# Designing a minibinder against an Actinoplanes acyl-CoA thioesterase

The target was an acyl-CoA thioesterase from an unclassified Actinoplanes.

Target sequence: MEAAVSYGSIEHPVVFYDDLDTMGMVYASHYFTLVDRASADFWARHGILPSHPDAIHLIRAQSISYHAPIRETGPLRVRLWLDRIGRTSSAYGFEIRSGNGRILHADGHRTTVRVSLATGRPAPWTAQARQGAQEILKPGAEQHQPA

Starting binder: GYDVRVTLDYKDADGNVLDRDVFDMRAPSPPVVTPDGAVEDSNGNAVMQFYHVFDDDDIESRVPTVEITRS

Predicted structure:
């Protein structure tokens, strides 16, 4: 029997030399940047580029647990999934693993709020974004039903 | 270690919860919690932080509840 991991996407953001500190390790703050890069890659595949109105999701809160320092350059494996789709908000989970998957570097969560470009205020998910989100929605996750 | 749950309630002026964030974390060392609900364990291995990201038209406050269980 195979219980395939069917939720989330695995993106491969790249660690560049300037992500490393003087000890050869990725700066702690750059772990969130790696999640940013992974998220951008996922949404770009769904036609939601940074200039798209649906790309305006601001981070409301986030957490991270650091397990092992990233000491490598090159692509990592970042799994990104949705724990919840709210009316204007979302809750993501993420894992950051080494490129070969053998090392769990970090895991955490991130909540965001979609903001309307026109008003600068929180706004409901668009239909396009909700459709893309279905690919990474964790089975059984709560999602707000649109009117 | 420590199991930490941070609940952030986003309330209107009447105290109704309009939205909620829940963060569950494992902290290998004792957590430190700020008055506004941010969390970092004493060695910096588990961190929760938040941003000023919302328009306050309907949301008047963000109210943290932090639950810590040693395990």
């Amino acid at each position: 029997m195979e219980a395939a991991v069917s939720y989330g996407s695995i993106e491969h953001p790249v660690v560049f030399y300037d992500d490393l500190d003087t000890m050869g390790m990725v700066y702690a703050s750059h772990y969130f940047t790696l999640v940013d890069r992974a998220s951008a890659d996922f949404w770009a595949r769904h036609g939601i580029l940074p200039s798209h109105p649906d790309a305006i999701h601001l981070i409301r809160a986030q957490s991270i647990s650091y397990h092992a320092p990233i000491r490598e350059t090159g692509p990592l494996r970042v799994r990104l999934w949705l724990d919840r789709i709210g009316r204007t908000s979302s809750a993501y989970g993420f894992e950051i693993r080494s490129g070969n998957g053998r090392i769990l570097h970090a895991d955490g969560h991130r909540t965001t709020v979609r903001v309307s470009l026109a008003t600068g205020r929180p706004a409901p998910w668009t239909a396009q974004a909700r459709q893309g989100a279905q690919e990474i929605l964790k089975p059984g996750a709560e999602q707000h039903q649109p009117a | 270690g420590y199991d930490v749950r941070v609940t952030l309630d986003y309330k209107d002026a009447d105290g109704n919860v309009l939205d909620r964030d829940v963060f569950d974390m494992r902290a290998p060392s004792p957590p430190v919690v700020t008055p506004d609900g941010a969390v970092e364990d004493s060695n910096g291995n588990a961190v929760m932080q938040f941003y000023h990201v919302f328009d306050d038209d309907d949301i008047e406050s963000r109210v943290p509840t932090v639950e810590i269980t040693r395990s």

All structures and binding effects described here were computed, and none were measured.

## The contacts around target Ser65 and Tyr66

In round 1, R26K and N45R were predicted to raise binding. On the binder's second strand, Lys26 only grazed target Ser65, as arginine had. Loop residue Arg45 kept the asparagine's backbone hydrogen bond to target Tyr66. The gain may have arisen elsewhere, since binder Asp55 formed a salt bridge with target Arg60 and settled against Val113. Both changes entered the running best.

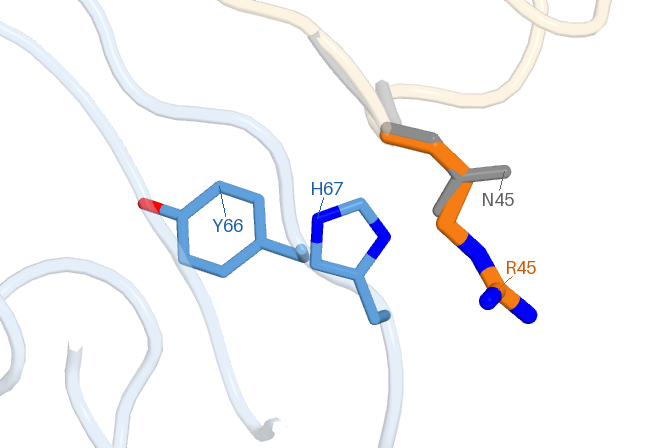
N45R near target Tyr66 and His67, with the old side chain in gray, the new one in orange and target residues in blue. Only one of the repeated predictions is pictured each time, with dashes for its possible hydrogen bonds; the text counts only contacts that most of the models share.

## The loop at binder Val53 and Asp55, and the neighbouring strands

Round 2's changes, R20D and V53D, were expected to lower affinity for the target. Binder Val53 had rested against target Leu58, Arg60 and Val113. Aspartate made no lasting contact there, probably because a charge suits that greasy patch poorly, and binder Asp55 lost its hold too. On the second strand, Asp20 made a backbone hydrogen bond to target Arg84, which Arg20 had only brushed, and binder Phe54 moved onto the patch. These gains evidently fell short, and the pair was dropped.

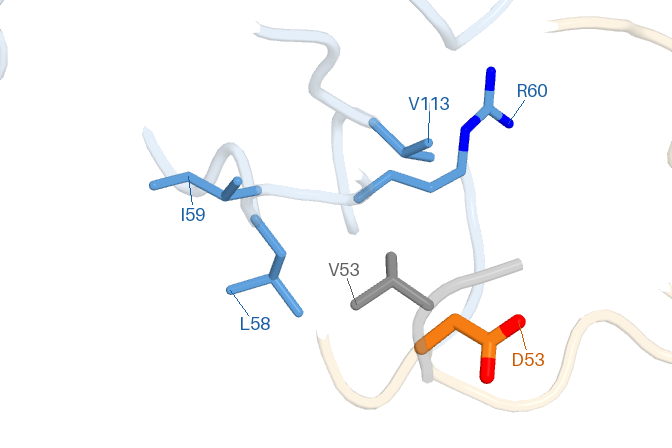
V53D beside target Leu58, Ile59, Arg60 and Val113.

Round 3, with M48Y and D55L, gave a far worse binder by prediction and was discarded. On the fifth strand, Tyr48 only skimmed the target, whereas methionine had leaned on target Ser63. Leu55 could replace neither the aspartate's salt bridge to target Arg60 nor its hydrogen bond to Thr88, and binder Tyr51 lost its backbone bond to Arg60. Removing the acid plausibly unsettled the loop, although the tyrosine may have shared the blame.

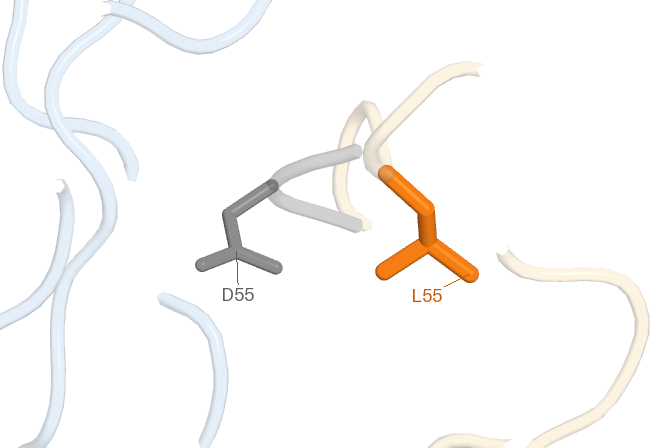
D55L, with the old binder laid onto the new pose and no target residue close enough to draw.

## The binder's fifth strand and flanking loops

In round 4's A27V, M48F and F50P variant, modelled recognition of the target was better. Binder Phe48 lay across target Ala61, Gln62 and Ser63, extending methionine's contact with Ser63 alone. Pro50 largely gave up the old ring's contact with Ala61, and position 27 remained out of contact. Binder Arg45 now leaned on target Ala28 and Tyr66, while Ala46 took over the backbone bond to Tyr66. The broad face of Phe48 was a plausible contributor, and all three changes were kept.

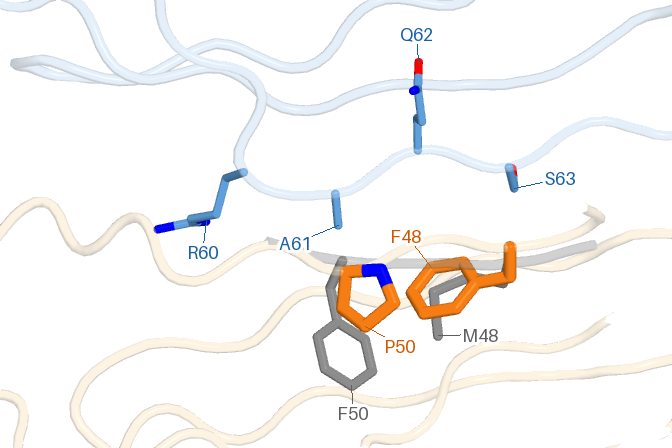
M48F and F50P alongside target Arg60, Ala61, Gln62 and Ser63.

Round 5 altered the binder by P28F, R45N and A46P. Its predicted grip was greatly loosened, and the running best stood. No reliable bound structure emerged, so new contacts could not be read. Among these loop residues, Pro28 had been out of contact, Arg45 had touched target Ala28 and Tyr66, and Ala46 had bonded to Tyr66 through its backbone. Proline restricts the backbone and lacks an amide hydrogen, so it may have disrupted that arrangement.

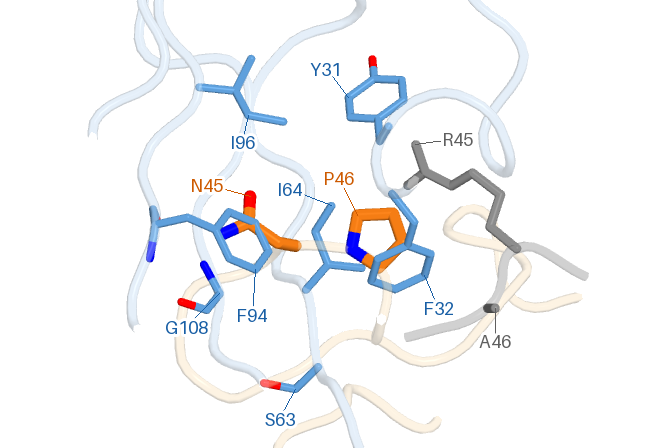
A46P and R45N laid onto the earlier design's pose, with target residues including Tyr31, Phe32, Ser63 and Ile64.

In round 6, P28F, A38S, R45N and R70P raised predicted binding. Binder Phe28 reached target Tyr66 and His67, ring-bearing residues that offer an aromatic partner a good surface. Asn45 kept only the contact with target Ala28, binder Gln49 added a hydrogen bond to target Gln62, and positions 38 and 70 stayed clear of the target. This became the running best. Because P28F and R45N were accommodated here, A46P was the likeliest cause of round 5's result.

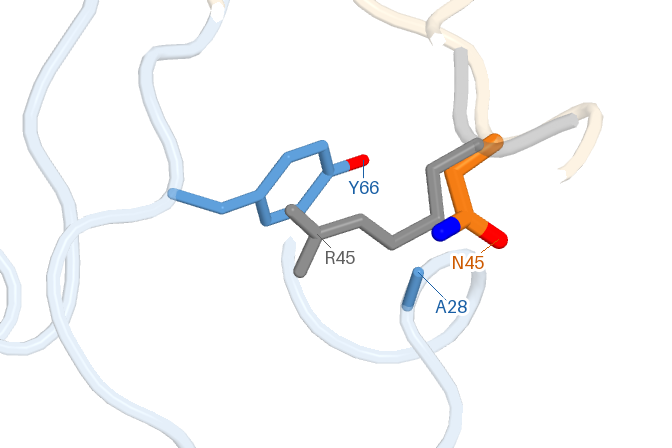
R45N beside target Ala28 and Tyr66.

Round 7's Q49F and V53F were expected to lower affinity sharply and were not kept. Binder Phe49 preserved the backbone pairing with target Gln62 but lost glutamine's extra hydrogen bond. Valine at 53 had fitted among target Leu58, Ile59, Arg60 and Val113, whereas phenylalanine touched only Val113. Binder Phe48 and Asp55 also lost contacts. The ring at 53 may have been too bulky, pushing nearby parts of the binder away.

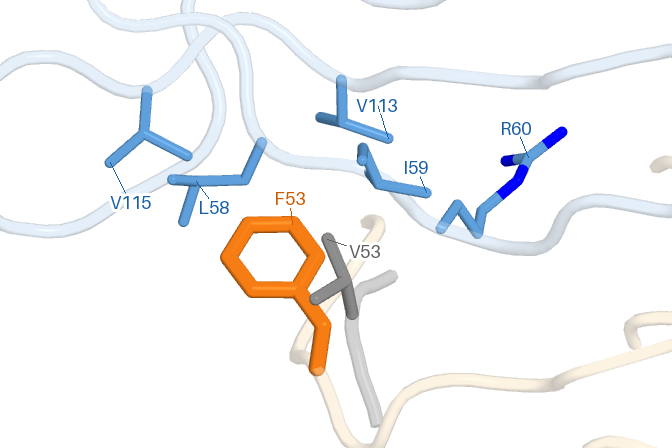
V53F with target Leu58, Ile59, Arg60, Val113 and Val115.

## The binder's second strand and its neighbours

Round 8, combining D21M, F23V and K26F, gave a worse predicted binder and was set aside. Met21 traded the aspartate's salt bridge to target Arg60 and hydrogen bond to Thr111 for simple packing. Binder Phe23 had covered target Ala61, Gln62, Ser63 and His109, a surface the smaller valine hardly reached. Phe26 kept lysine's backbone bond to target Ser65, while binder Phe28 slipped off Tyr66. Lost charge pairing and lost coverage could both have mattered.

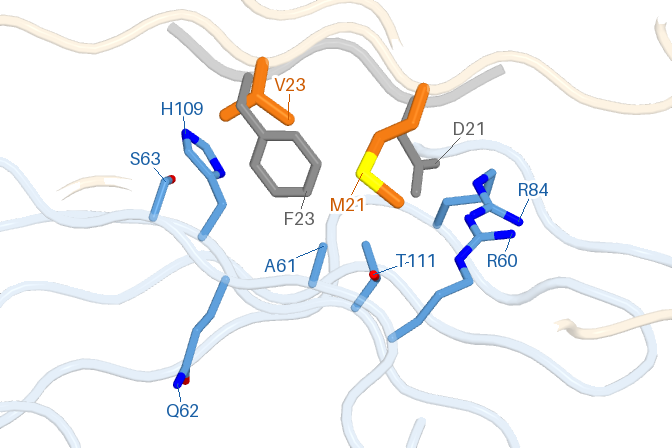
D21M and F23V facing target Arg60 to Ser63, Arg84, His109 and Thr111.

In round 9's F23Y, N45E and Y51F variant, predicted recognition was poorer, so the running best stayed. Binder Tyr23 left target Gln62 and hydrogen-bonded to Thr111, while binder Asp21 lost its own bond to that threonine. The added hydroxyl may simply have displaced an existing partner. Glu45 touched target Ala28 as asparagine had, and Phe51 kept its packing but lost the hydrogen bond to Gln62. Binder Phe28 also left target His67.

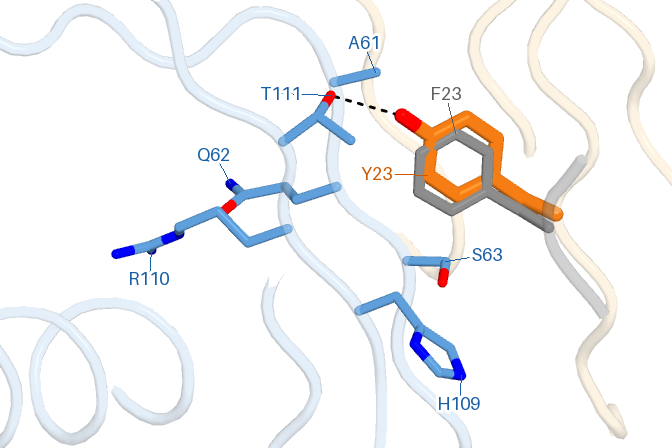
F23Y with target Ala61 to Ser63 and His109 to Thr111.

Round 10 altered the binder by D19Q and F48N. Its modelled grip was much loosened, and neither change was retained. Neutral Gln19 made a hydrogen bond to target Arg60 in place of a salt bridge. Asn48 bonded to the backbone of target Gln62 but surrendered the ring's packing from Ala61 to Ser63. Binder Tyr10 lost its bond to Arg60, and Phe28 came off the target. The new hydrogen bonds seemed poor substitutes for a charge and a broad nonpolar face.

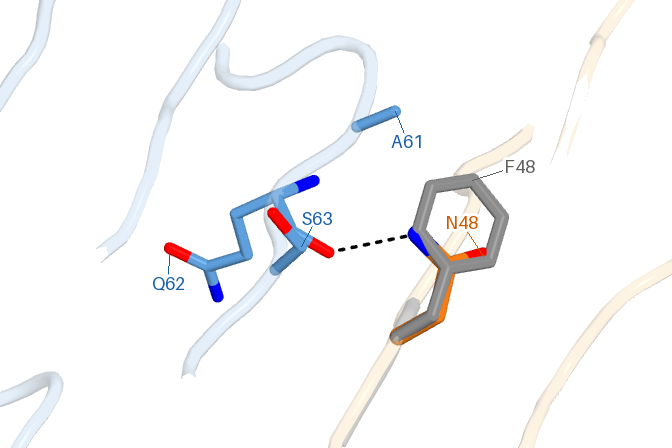
F48N beside target Ala61, Gln62 and Ser63.

In round 11, D21E and Y51F kept predicted binding about steady, leaving the running best in place. Binder Glu21 preserved the salt bridge to target Arg60 and the hydrogen bond to Thr111, suggesting that charge mattered more than length. Phe51 again lost the bond to target Gln62 but held its packing and backbone pairing, and binder Phe23 lost touch with Gln62. The hydroxyl at 51 thus looked dispensable, unless glutamate had offset its loss.

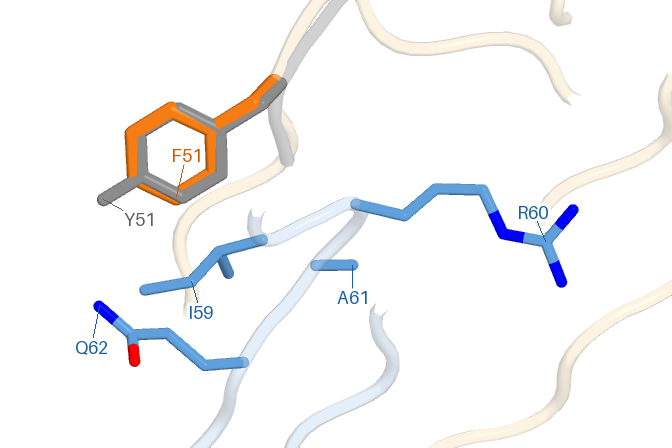
Y51F against target Ile59, Arg60, Ala61 and Gln62.

Round 12's L8F, F23M and D57N were expected to lower affinity greatly and were dropped. On the first strand, Phe8 lost leucine's faint contact with target Ala61. Met23 kept the ring's partners and also reached target Arg110 and Thr111. However, uncharged Asn57 lost the loop's salt bridge to target Arg121, binder Asp55 lost its bridge to Arg60, and Phe48 partly lifted away. Those losses probably outweighed methionine's wider reach.

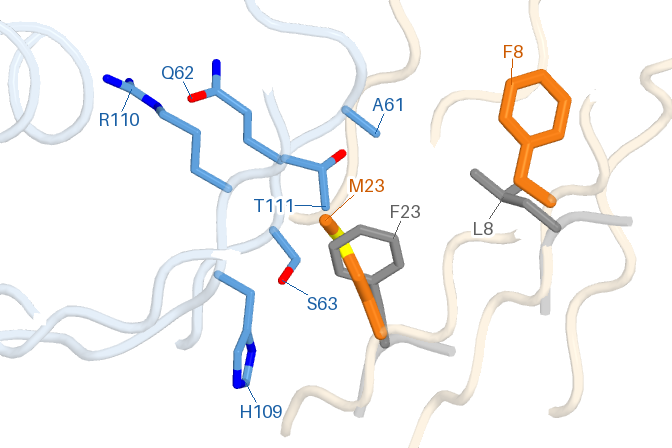
F23M and L8F, with target Ala61 to Ser63 and His109 to Thr111.

## Around target Arg60 and Tyr66

Round 13, with N45A, A46L, Y51R and V53L, produced a far worse predicted binder and was discarded. The complex could not be modelled with confidence, so contacts offered no explanation. The changes affected the loops at both ends of the fifth strand. Arg51 replaced a ring that had lain against target Arg60 and may have introduced charge repulsion, while leucine could have crowded the site of binder Val53.

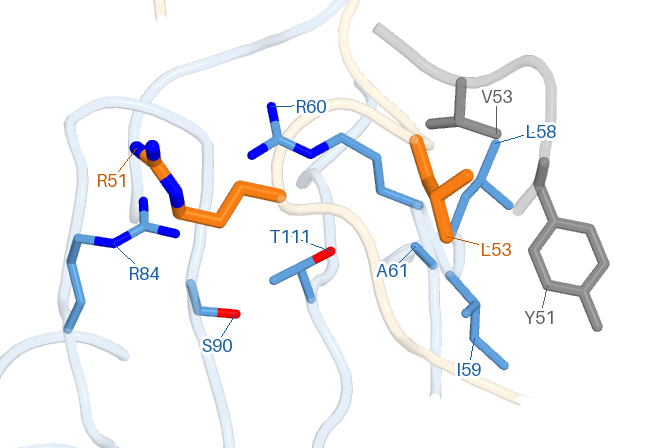
Y51R and V53L laid onto the earlier design's pose, with target residues including Leu58, Ile59, Arg60 and Arg84.

In round 14's D19G, F23W, K26R and D55E variant, modelled recognition was poorer, and the set was not kept. Gly19 lost the salt bridge to target Arg60, and binder Tyr10 also left that arginine. Trp23 spread onto target Thr111 and, as with Tyr23, binder Asp21 lost its bond there. Arg26 lost the backbone bond to target Ser65. Glu55 kept its bridge to Arg60 but exchanged contact with target Val113 for hydrogen bonds to Thr88 and Ser89. The thinner network around Arg60 was one plausible cause.

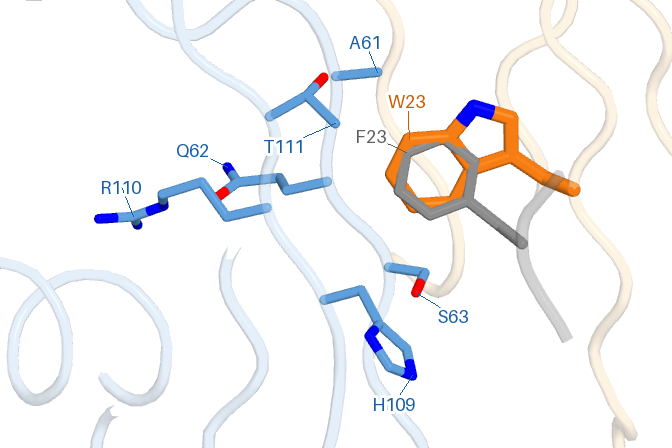
F23W with target Ala61 to Ser63 and His109 to Thr111.

Round 15 altered the binder by F28L and S42A. Its predicted grip stayed much as it was, and the running best was retained. Binder Leu28 only brushed target Tyr66, where phenylalanine had rested on both Tyr66 and His67. Loop position 42 made no lasting contact in either form. The ring at 28 therefore seemed to contribute less than its contacts had suggested.

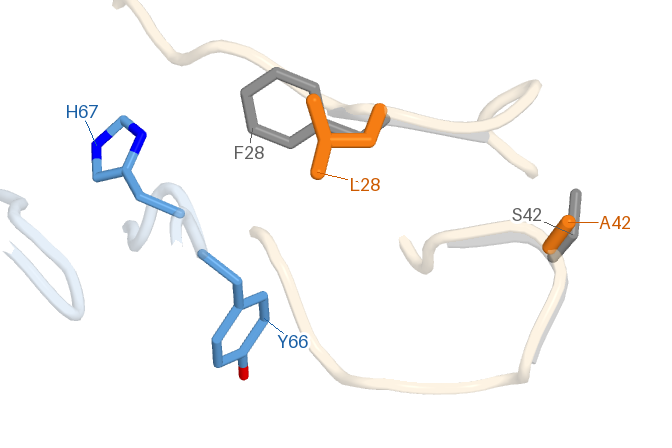
F28L and S42A, with target Tyr66 and His67.

In round 16, Y10T and Y51H lowered predicted binding steeply and were dropped. On the first strand, Thr10 still hydrogen-bonded to target Arg60 but no longer lay against it. His51 kept its contacts with target Ile59 and Arg60 but lost Gln62 altogether, a partner Phe51 had still touched. Binder Asp19 switched from Arg60 to target Arg84, Asp21 lost its bond to Thr111, and Phe28 left Tyr66, although Gln49 gained contact with target Phe32. The larger rings had probably helped organise the interface around Arg60.

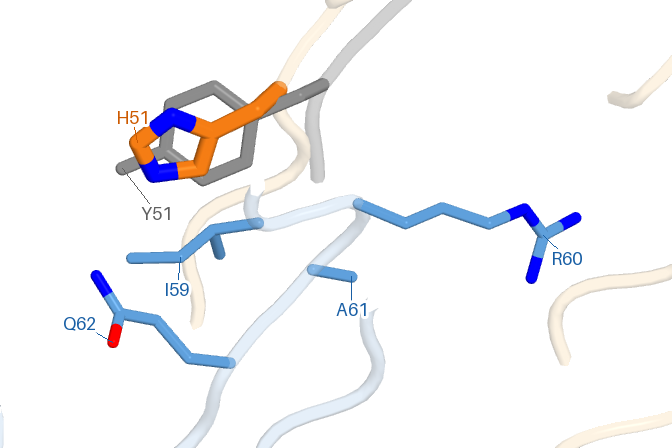
Y51H beside target Ile59, Arg60, Ala61 and Gln62.

Round 17's K11L, N43D and A46V were expected to leave affinity essentially intact and were not adopted. Binder positions 11 and 43 had no lasting target contact before or after. Val46 kept the backbone bond to target Tyr66, consistent with the main chain doing the work there. Binder Gln49 lost its extra hydrogen bond to target Gln62 at little apparent cost.

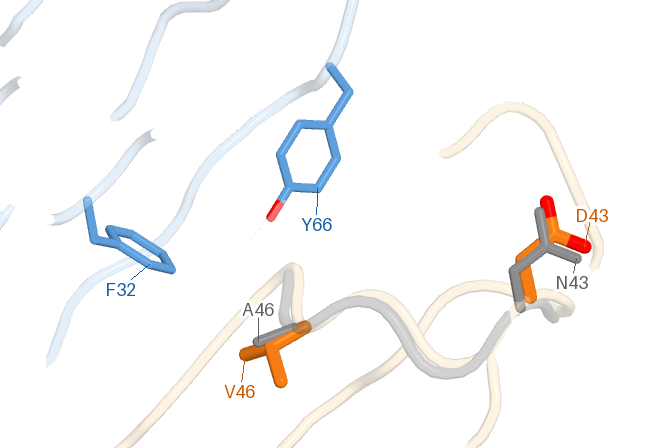
A46V and N43D, with target Phe32 and Tyr66.

## The resulting design

The overall best came from round 6 and was predicted to bind far better than the start, with a confidently modelled interface. It carried R26K, A27V, P28F, A38S, M48F, F50P and R70P, with position 45 back to asparagine.

Final binder: GYDVRVTLDYKDADGNVLDRDVFDMKVFSPPVVTPDGSVEDSNGNAVFQPYHVFDDDDIESRVPTVEITPS

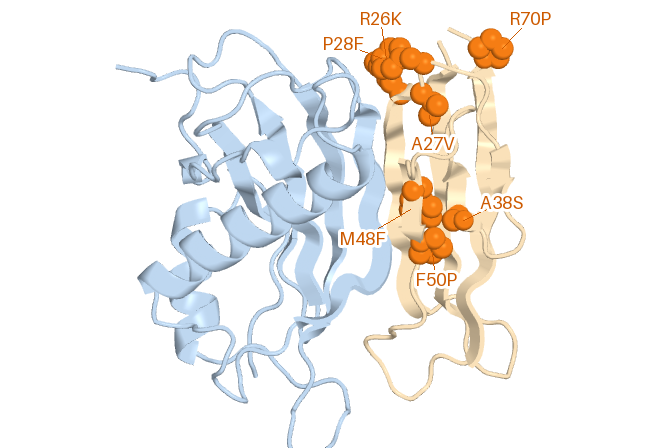
The whole final complex, with the target in pale blue, the binder in pale orange and side chains that differ from the start as orange spheres.

## What the target wants from a binder

The predictions favored a binder that paired its backbone with the target strand from Arg60 to Tyr66, through binder positions 46, 47, 49 and 51. Target Arg60 was the hub, met by acids at binder 19, 21 and 55 and by rings at 10 and 51. Binder Asp57 added a salt bridge to target Arg121. Glutamate at 21 and phenylalanine at 51 were tolerated together.

The favored nonpolar contacts were phenylalanines at binder 23 and 48 over target Ala61 to Ser63, and a compact valine at 53 against target Leu58 and Val113. Binder positions 11, 28, 42 and 43 appeared more forgiving.

The predictions argued against removing the interface acids, shrinking the rings at 10, 23, 48 or 51, and placing charge or bulk at 53. They also disfavored proline at 46, tyrosine at 48, and larger rings at 23 that competed for target Thr111. Because every round combined changes, these preferences remained inferences about individual positions.